The target is an AraC/XylS-type helix-turn-helix domain-containing protein from Enterocloster clostridioformis, possibly represented here by a single domain.

Target sequence: MDELSSRFAIQLETMHNMSRLNAIQGEMVYKYSLLVQNRSTRSYSPLIQKAVDFICLNLKDDLSLSTLSDQLSVHKSYLSTLFKRETGTTLTDFVTERRISHAIYLLNTTSEPVQEIASACGIPDLSYFTKIFRRKKGMTPTQYREMIKQPF

Starting binder, a 66-residue minibinder: MSEEKREVLLAALRLFGAGSPDEARRRADILRRMPGPAARRFRRRFDPGNFDGRKFLEAFLALKRE

Co-folded model of the target and the binder:
């Protein structure tokens, strides 16, 4: 343990610098996304832009087609069809991608247990979270955290 | 760690964390076009245009270890 202290200090400093940079960039991307959404109306219709805004601001919440259609005062089938047409993905896939992206941000910037990160991203079932993270990224959340923390 | 290697590793992490297909394409394009020997060594192991998590892990660790 003590002989590992200097290795941990060097490793922590290196990972800390990359974690801070990732955290700053993640926060900038999040805030910029909120601002740019008003300027990206050419890319999405107003309805889909509102849906995307709601998803990005409420990742912990129920983001089902039913909830969004109710929130936006439109029929489910209309929202489902238009969403896929404009974004290129289903609502379910889009939400999953945003949740996994947020999980990566939290893995980069915190030391929280993977279970707590999963819950914070709206996917509280750890087994399911690990499965979709691995499917999407080809490694588990634990492997990712080890990848960015390994010493030189 | 050289600044060149750090820039490549950061660009790689930004691609890994992309939250939409559009973000992924833009970040992959940046990594694909990065100049220099570190970027070329990374891309030899990992194709930014065809994401493969195992190849990403191997490429990331290989460049970090240099």
């Amino acid at each position: 343990m003590d002989e590992l202290s200097s290795r941990f200090a060097i490793q922590l400093e290196t990972m800390h610098n990359m974690s801070r940079l990732n955290a700053i960039q993640g926060e900038m991307v999040y805030k910029y996304s909120l601002l740019v959404q008003n300027r990206s109306t050419r890319s999405y219709s107003p309805l889909i832009q509102k849906a995307v805004d709601f998803i990005c601001l409420n990742l912990k919440d129920d983001l089902s087609l039913s909830t969004l259609s109710d929130q936006l005062s439109v029929h489910k089938s209309y929202l489902s069809t238009l969403f896929k047409r404009e974004t290129g993905t289903t609502l379910t896939d889009f939400v999953t991608e945003r949740r996994i992206s947020h999980a990566i941000y939290l893995l980069n910037t915190t030391s929280e247990p993977v279970q707590e990160i999963a819950s914070a991203c709206g996917i509280p079932d750890l087994s399911y979270f690990t499965k979709i993270f691995r499917r999407k990224k080809g490694m588990t959340p634990t492997q990712y955290r080890e990848m960015i923390k390994q010493p030189f | 760690m050289s600044e060149e290697k750090r820039e490549v590793l950061l660009a790689a992490l930004r691609l890994f964390g992309a939250g939409s297909p559009d973000e992924a394409r833009r970040r992959a394009d940046i990594l694909r076009r990065m100049p220099g020997p570190a970027a070329r060594r990374f891309r030899r192991r990992f194709d930014p245009g065809n994401f493969d998590g195992r190849k990403f892990l191997e490429a990331f660790l290989a460049l970090k270890r240099e």

The site lay mainly on the target's C-terminal helices and loops. It combined a largely nonpolar surface, formed by Ile104, Phe133, Met139, Tyr144, Met147, Ile148 and Phe152, with polar residues such as Arg98, Ser101 and Lys137. All structures and outcomes below were predicted by modelling, and none was tested experimentally. Each step was compared with the incumbent, the best design up to that point.

## Step 1: p.Lys64Tyr

The substitution p.Lys64Tyr was predicted to destabilize the complex severely. In binder helix 4, Lys64 had hydrogen-bonded to the backbone of target Met147 and Gln150 and rested against Gln150 and Phe152. Tyrosine gave no reliable pose, perhaps because a rigid ring cannot replace a flexible chain that presents an ammonium group to backbone carbonyls.

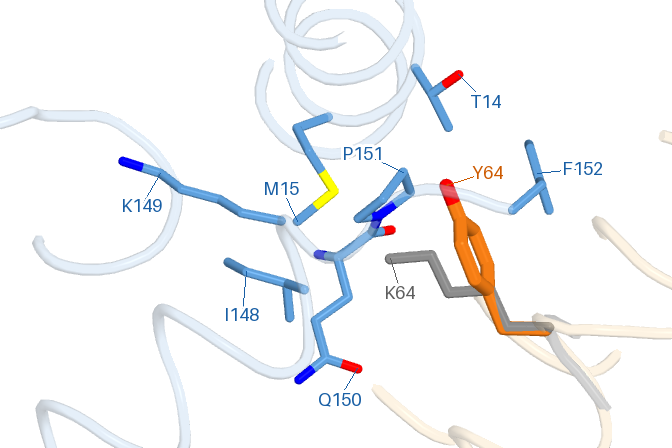
The p.Lys64Tyr variant is laid onto the earlier pose near target Ile148, Gln150 and Phe152, with the old side chain gray, the new one orange and target residues blue. Only one of the repeated predictions is pictured each time, with dashes for its possible hydrogen bonds; the text follows the consensus of the predictions, so the two can differ.

## Step 2: p.Ser20Lys

Predicted affinity was far lower with p.Ser20Lys. Ser20, in the binder loop after helix 1, had only grazed target Arg98, and the variant could not be placed with confidence. A long, positive side chain beside that arginine may have caused repulsion or crowding.

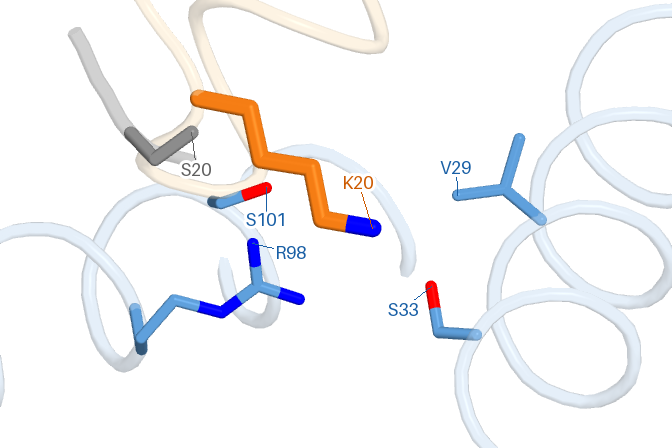
The p.Ser20Lys variant is superimposed on the earlier pose beside target Arg98 and Ser101.

## Step 3: p.Lys64Glu

The predicted effect of p.Lys64Glu was strongly negative, and no dependable pose emerged. Glutamate reverses the charge and cannot donate the hydrogen bonds that binder Lys64 had offered to the backbone of target Met147 and Gln150, a plausible cause of the loss.

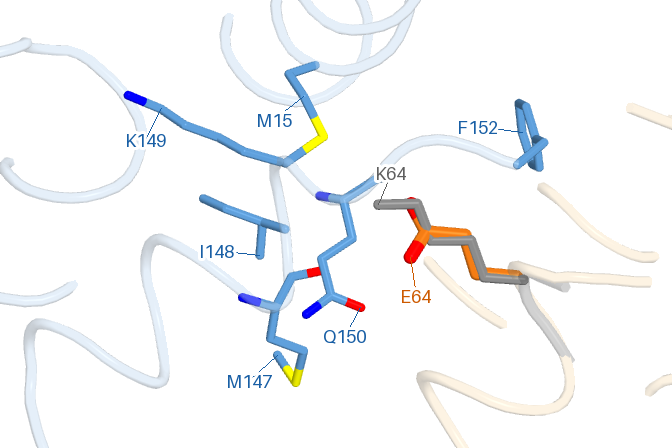
The p.Lys64Glu variant is overlaid on the earlier pose near target Met147, Gln150 and Phe152.

## Step 4: p.Phe56Asn

By the score, p.Phe56Asn was greatly inferior. Phe56 had been among the helix 4 residues covering target Met147, and without it the binder's placement became uncertain. A small polar amide probably shields methionine poorly and may also loosen the binder's own packing.

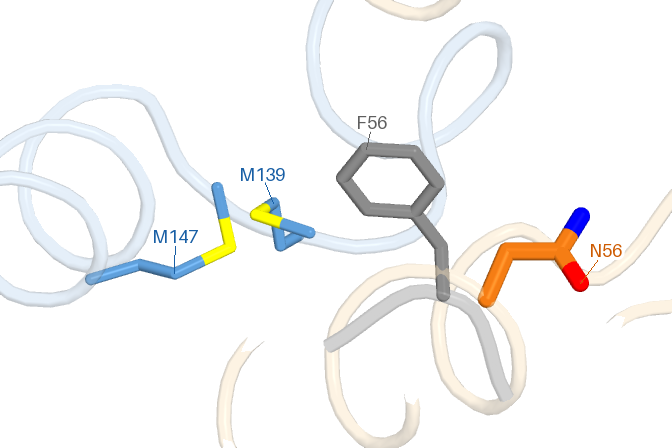
The p.Phe56Asn variant is set on the earlier pose with target Met139 and Met147.

## Step 5: p.Leu10Ile

With p.Leu10Ile, predicted affinity was lower. Leu10 in binder helix 1 had brushed target Leu21. In a shifted pose, Ile10 lay against target Phe152, and binder Arg26 met target Thr41. These added contacts did not explain the decline.

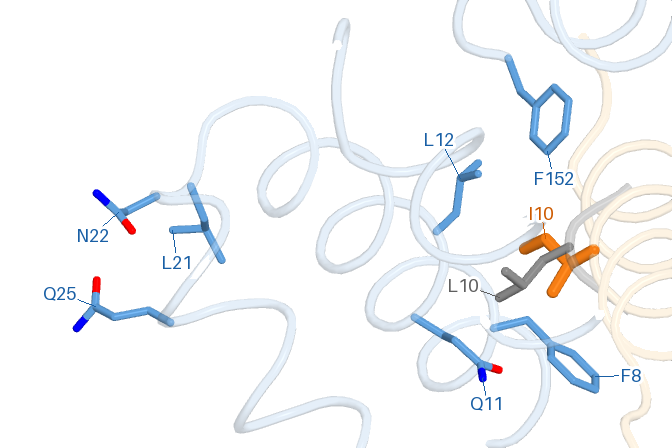
The p.Leu10Ile substitution is shown with target Leu21, Gln25 and Phe152.

## Step 6: p.Asp22Glu

The substitution p.Asp22Glu was predicted to destabilize the complex. Asp22 in binder helix 2 had scarcely reached target Tyr44, whereas the longer glutamate packed against target Arg42 and formed a salt bridge with it. Binder Lys64, however, lost contact with target Phe152. An exposed ion pair competes with water and may have offered little in compensation.

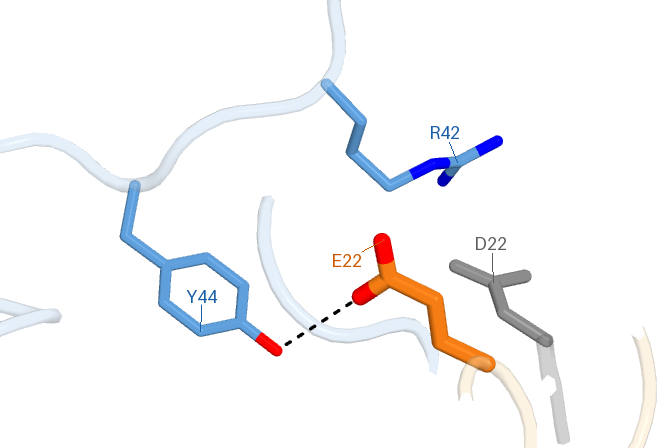
The p.Asp22Glu substitution appears beside target Arg42 and Tyr44.

## Step 7: p.Arg14Leu

Predicted affinity was higher with p.Arg14Leu, which became the incumbent. Arg14 in binder helix 1 had leaned on target Gln25, while leucine only skimmed target Val29 and Tyr32. The pose moved, bringing binder Leu13 against target Phe152. The benefit may have come from this repositioning, since leucine itself touched so little.

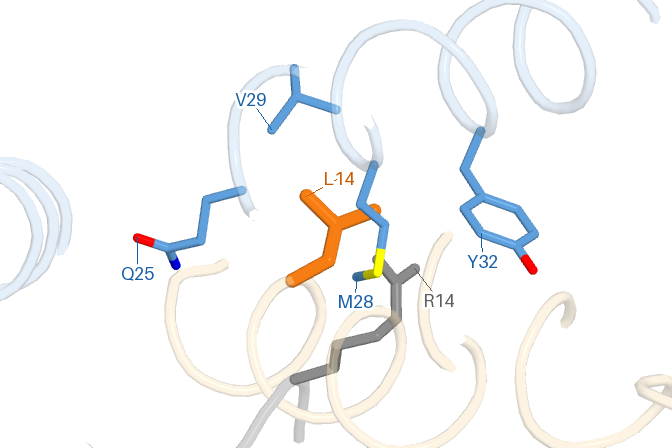
The p.Arg14Leu substitution is drawn with target Gln25, Val29 and Tyr32.

## Step 8: p.Leu57Met

Added to that design, p.Leu57Met was predicted to stabilize the complex and was carried forward. Both side chains at this helix 4 position contacted target Met139 and Met147, but the unbranched, flexible methionine may have fitted them more closely. Elsewhere, binder Glu7 gained contact with target Met28.

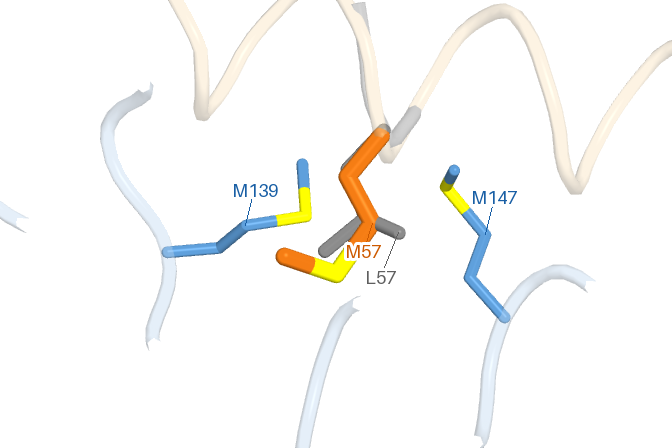
The p.Leu57Met substitution is shown with target Met139 and Met147.

## Step 9: p.Lys64Val

The p.Lys64Val variant was far inferior by the score and had no trustworthy pose. Valine is short and nonpolar, so it cannot reproduce the hydrogen bonds from binder Lys64 to target Met147 and Gln150. Like tyrosine and glutamate, it suggested a need for lysine's combination of reach and a positively charged donor.

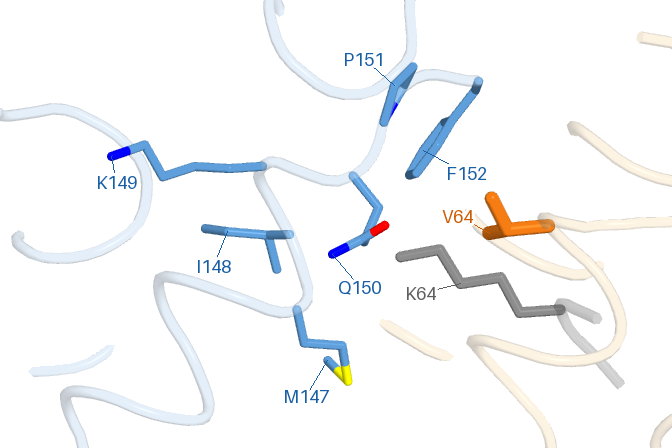
The p.Lys64Val substitution is pictured near target Met147, Gln150 and Phe152.

## Step 10: p.Gly19Thr

The predicted effect of p.Gly19Thr was negative. In the incumbent, this binder loop glycine had lightly touched target Glu97, Arg98 and Ser101. Threonine hydrogen-bonded to Arg98 and packed against Ser101, but binder Gly17 lost its backbone hydrogen bond to Ser101, and binder Glu23 its salt bridge to Arg98. The Glu7 contact with target Met28 also disappeared. A branched side chain probably disturbed the loop's close fit.

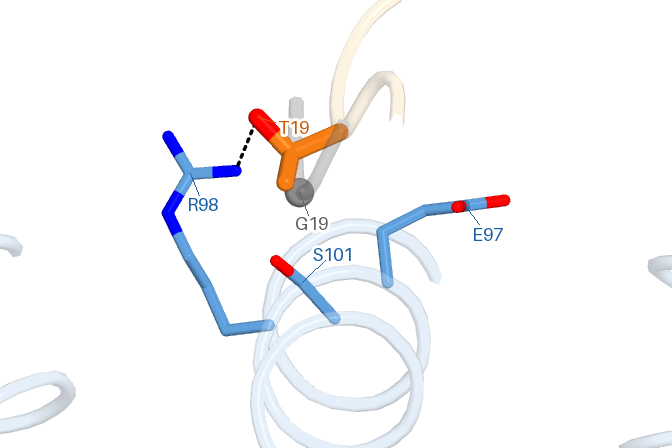
The p.Gly19Thr substitution is shown with target Glu97, Arg98 and Ser101.

## Step 11: p.Leu13Gly

Predicted affinity fell steeply with p.Leu13Gly. Leu13 in binder helix 1 had nestled against target Tyr144 and Ile148, whereas glycine held no lasting contact. The pose shifted, and binder Glu7, Leu10 and Ile30 parted from target Met28, Ile24 and Tyr32, respectively. Glycine likely left the nonpolar patch uncovered and made the helix less stable.

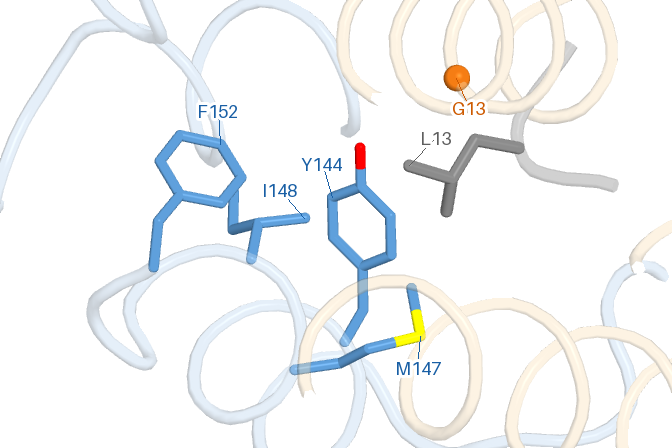
The p.Leu13Gly substitution appears with target Tyr144, Met147, Ile148 and Phe152.

## Step 12: p.Glu23Asp

The substitution p.Glu23Asp left predicted affinity about the same and was not retained. Glu23 in binder helix 2 had formed a salt bridge with target Arg98, while the shorter aspartate merely brushed target Gln37 in an altered pose. The contacts of binder Glu7, Leu10 and Ile30 were again lost, so neither they nor the bridge seemed essential.

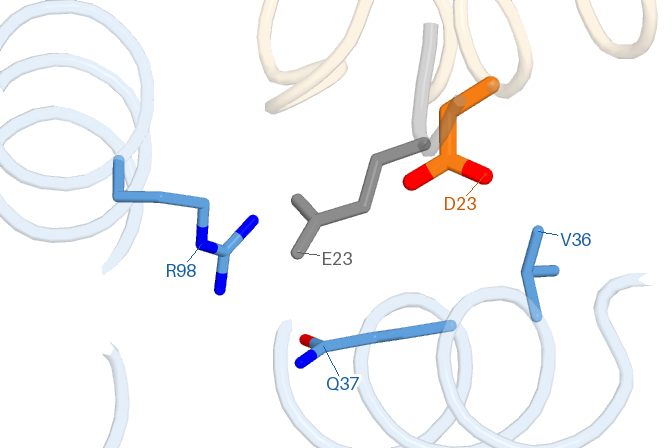
The p.Glu23Asp substitution is drawn with target Val36, Gln37 and Arg98.

## Step 13: p.Leu10Asn

By the score, p.Leu10Asn was superior, and it joined Leu14 and Met57 in the incumbent. Binder Leu10 had by now settled against target Ile24, Gln25 and Met28, but asparagine had no persistent partner. The pose shifted, and binder Glu7 and Ile30 left target Met28 and Tyr32. Binder Arg33 moved away from the like charge of target Arg39, and binder Lys64 gained a hydrogen bond to the backbone of target Ile148.

Giving up peripheral packing may have let the binder sit better, which would also fit the decline with nonpolar isoleucine, although that was tried in an earlier design.

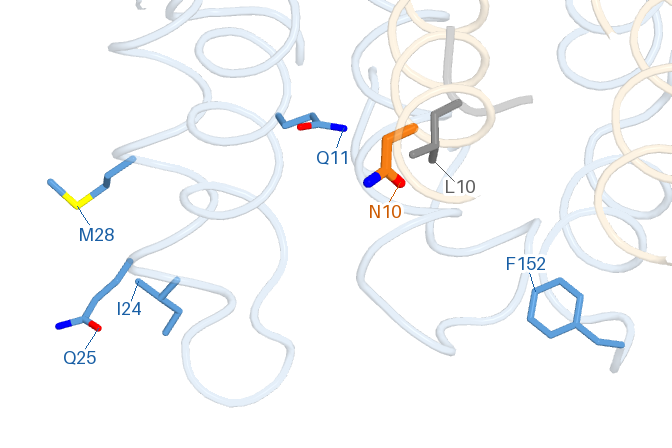
The p.Leu10Asn substitution is shown with target Ile24, Gln25 and Met28.

## Step 14: p.Gly17Leu

The substitution p.Gly17Leu was predicted to destabilize the complex greatly. Gly17 in binder helix 1 had made a backbone hydrogen bond to target Ser101, whereas leucine only grazed target Ile104, Lys137 and Tyr144. As the pose changed, binder Leu13 lost target Tyr144, and binder Phe16 lost target Ile104 and Phe133. New contacts from binder Leu14, Met57 and Phe60 did not compensate. The added bulk apparently pried helix 1 from its seat.

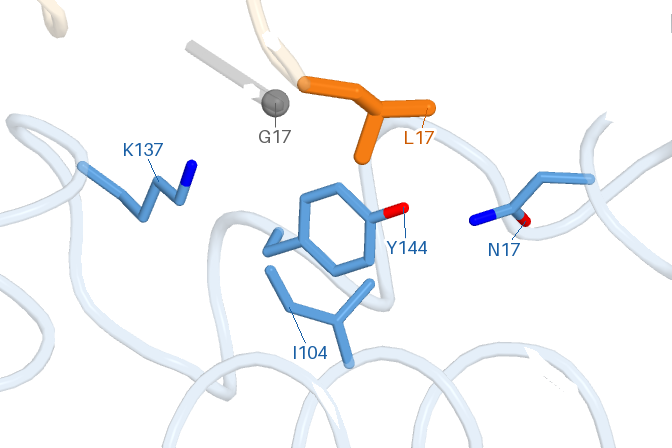
The p.Gly17Leu substitution appears among target Ile104, Lys137 and Tyr144.

## Step 15: p.Leu14Arg

The reversion p.Leu14Arg had an essentially neutral predicted effect, and leucine stayed. Binder Leu14 had just reached target Thr14, and arginine found no stable contact. Binder Arg6 and Leu13 engaged target Phe152, while binder Lys64 lost its hydrogen bond to target Ile148. Leucine's earlier advantage thus seemed to depend on the surrounding sequence and pose.

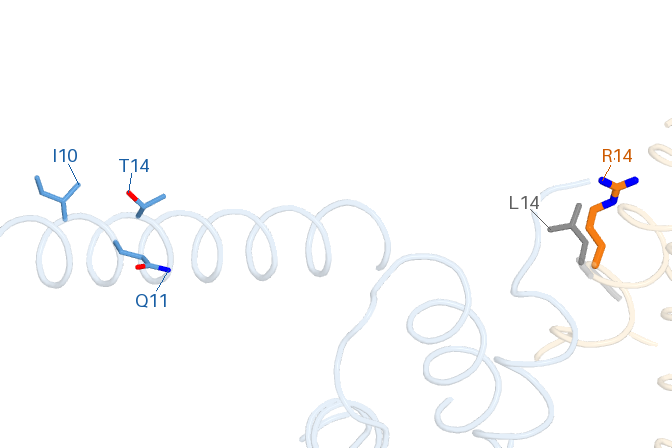
The p.Leu14Arg substitution is pictured with target Ile10, Gln11 and Thr14.

## Step 16: p.Leu61Phe

Predicted affinity was lower for p.Leu61Phe. Leucine and phenylalanine at this helix 4 position both lay against target Met147. Farther away, binder Arg26 gained target Gln37, and binder Asp22 lost its packing against target Arg42. The larger ring may have fitted less well, though the contacts offered no clear cause.

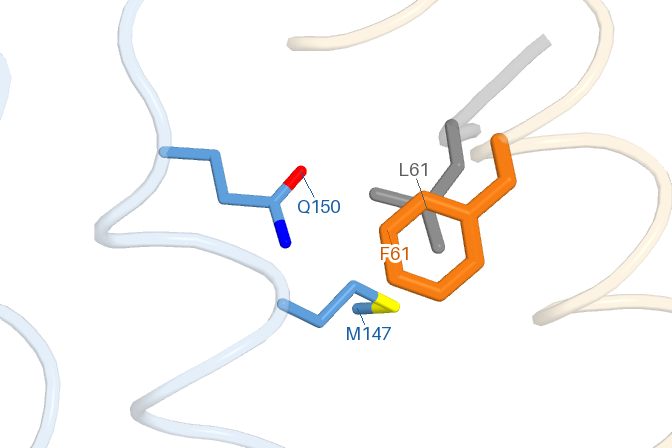
The p.Leu61Phe substitution is shown beside target Met147 and Gln150.

## Step 17: p.Asp22Asn

With p.Asp22Asn, the predicted stability of the complex hardly changed, and the incumbent stood. Binder Asp22 had by this stage formed a salt bridge with target Arg42, whereas neutral asparagine only skimmed target Tyr44. The hydrogen bond from binder Lys64 to target Ile148 also went. Together with the glutamate result, this suggested that pairing with Arg42 contributed little.

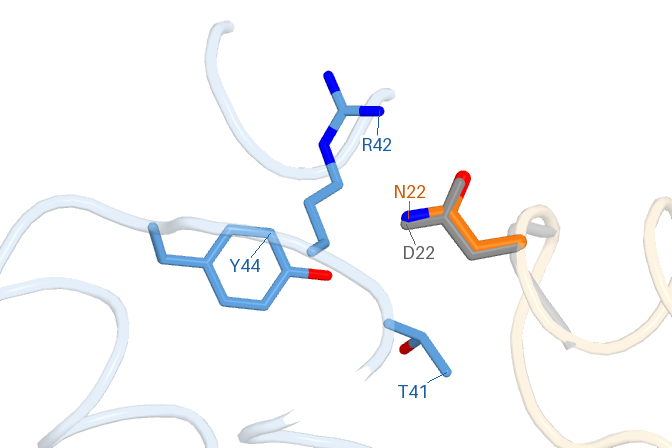
The p.Asp22Asn substitution is drawn with target Thr41, Arg42 and Tyr44.

## Step 18: p.Arg27Ala

The p.Arg27Ala variant was roughly equivalent by the score and was not adopted. Arg27 in binder helix 2 had made only glancing contact with target Gln37, and alanine kept none. Although the pose shifted, the arginine appeared dispensable.

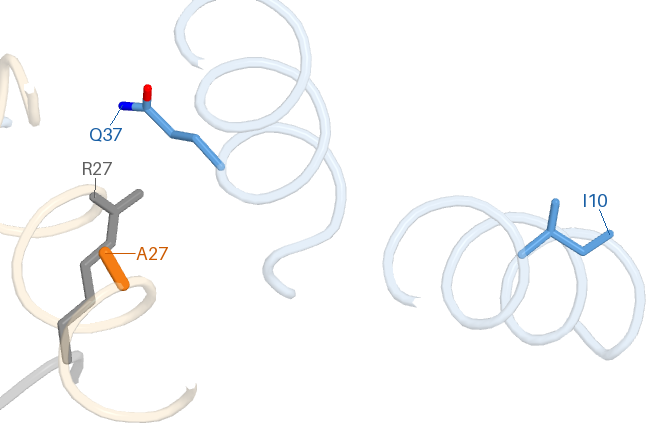
The p.Arg27Ala substitution appears with target Ile10 and Gln37.

## What the predictions favored

The best design, p.Leu10Asn+p.Arg14Leu+p.Leu57Met, came from step 13. Its predicted affinity was far higher than that of the starting binder, and its interface was modelled with confidence.

Final sequence: MSEEKREVLNAALLLFGAGSPDEARRRADILRRMPGPAARRFRRRFDPGNFDGRKFMEAFLALKRE

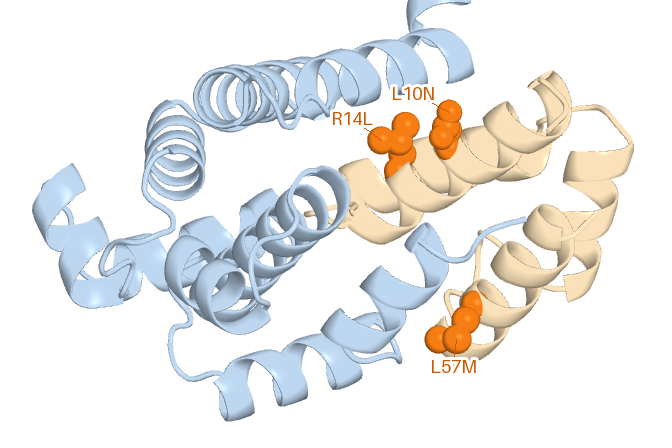
The final complex shows the target in pale blue and the binder in pale orange, with side chains that differ from the start as orange spheres.

The predictions favored nonpolar cover for the target's hydrophobic surface. Binder Leu13 lay against target Tyr144 and Ile148, and binder Phe16, never itself substituted, contacted target Ile104, Phe133, Lys137, Met139 and Tyr144. Binder Phe56, Met57, Phe60 and Leu61 gathered around target Met147, with methionine preferred to leucine at 57 and leucine to phenylalanine at 61. Lys64, bonded to the target backbone from Met147 to Gln150, tolerated none of the replacements tried.

Near target Arg98 and Ser101, the predictions favored glycine at binder positions 17 and 19 and serine over lysine at 20. At the margins, they preferred polar asparagine at 10 and, depending on context, leucine at 14, while the salt bridges from binder positions 22 and 23 mattered little. They argued against stripping nonpolar bulk from binder positions 13 and 56, replacing Lys64, crowding the end of helix 1 and its loop, or adding peripheral contacts at the expense of the central fit.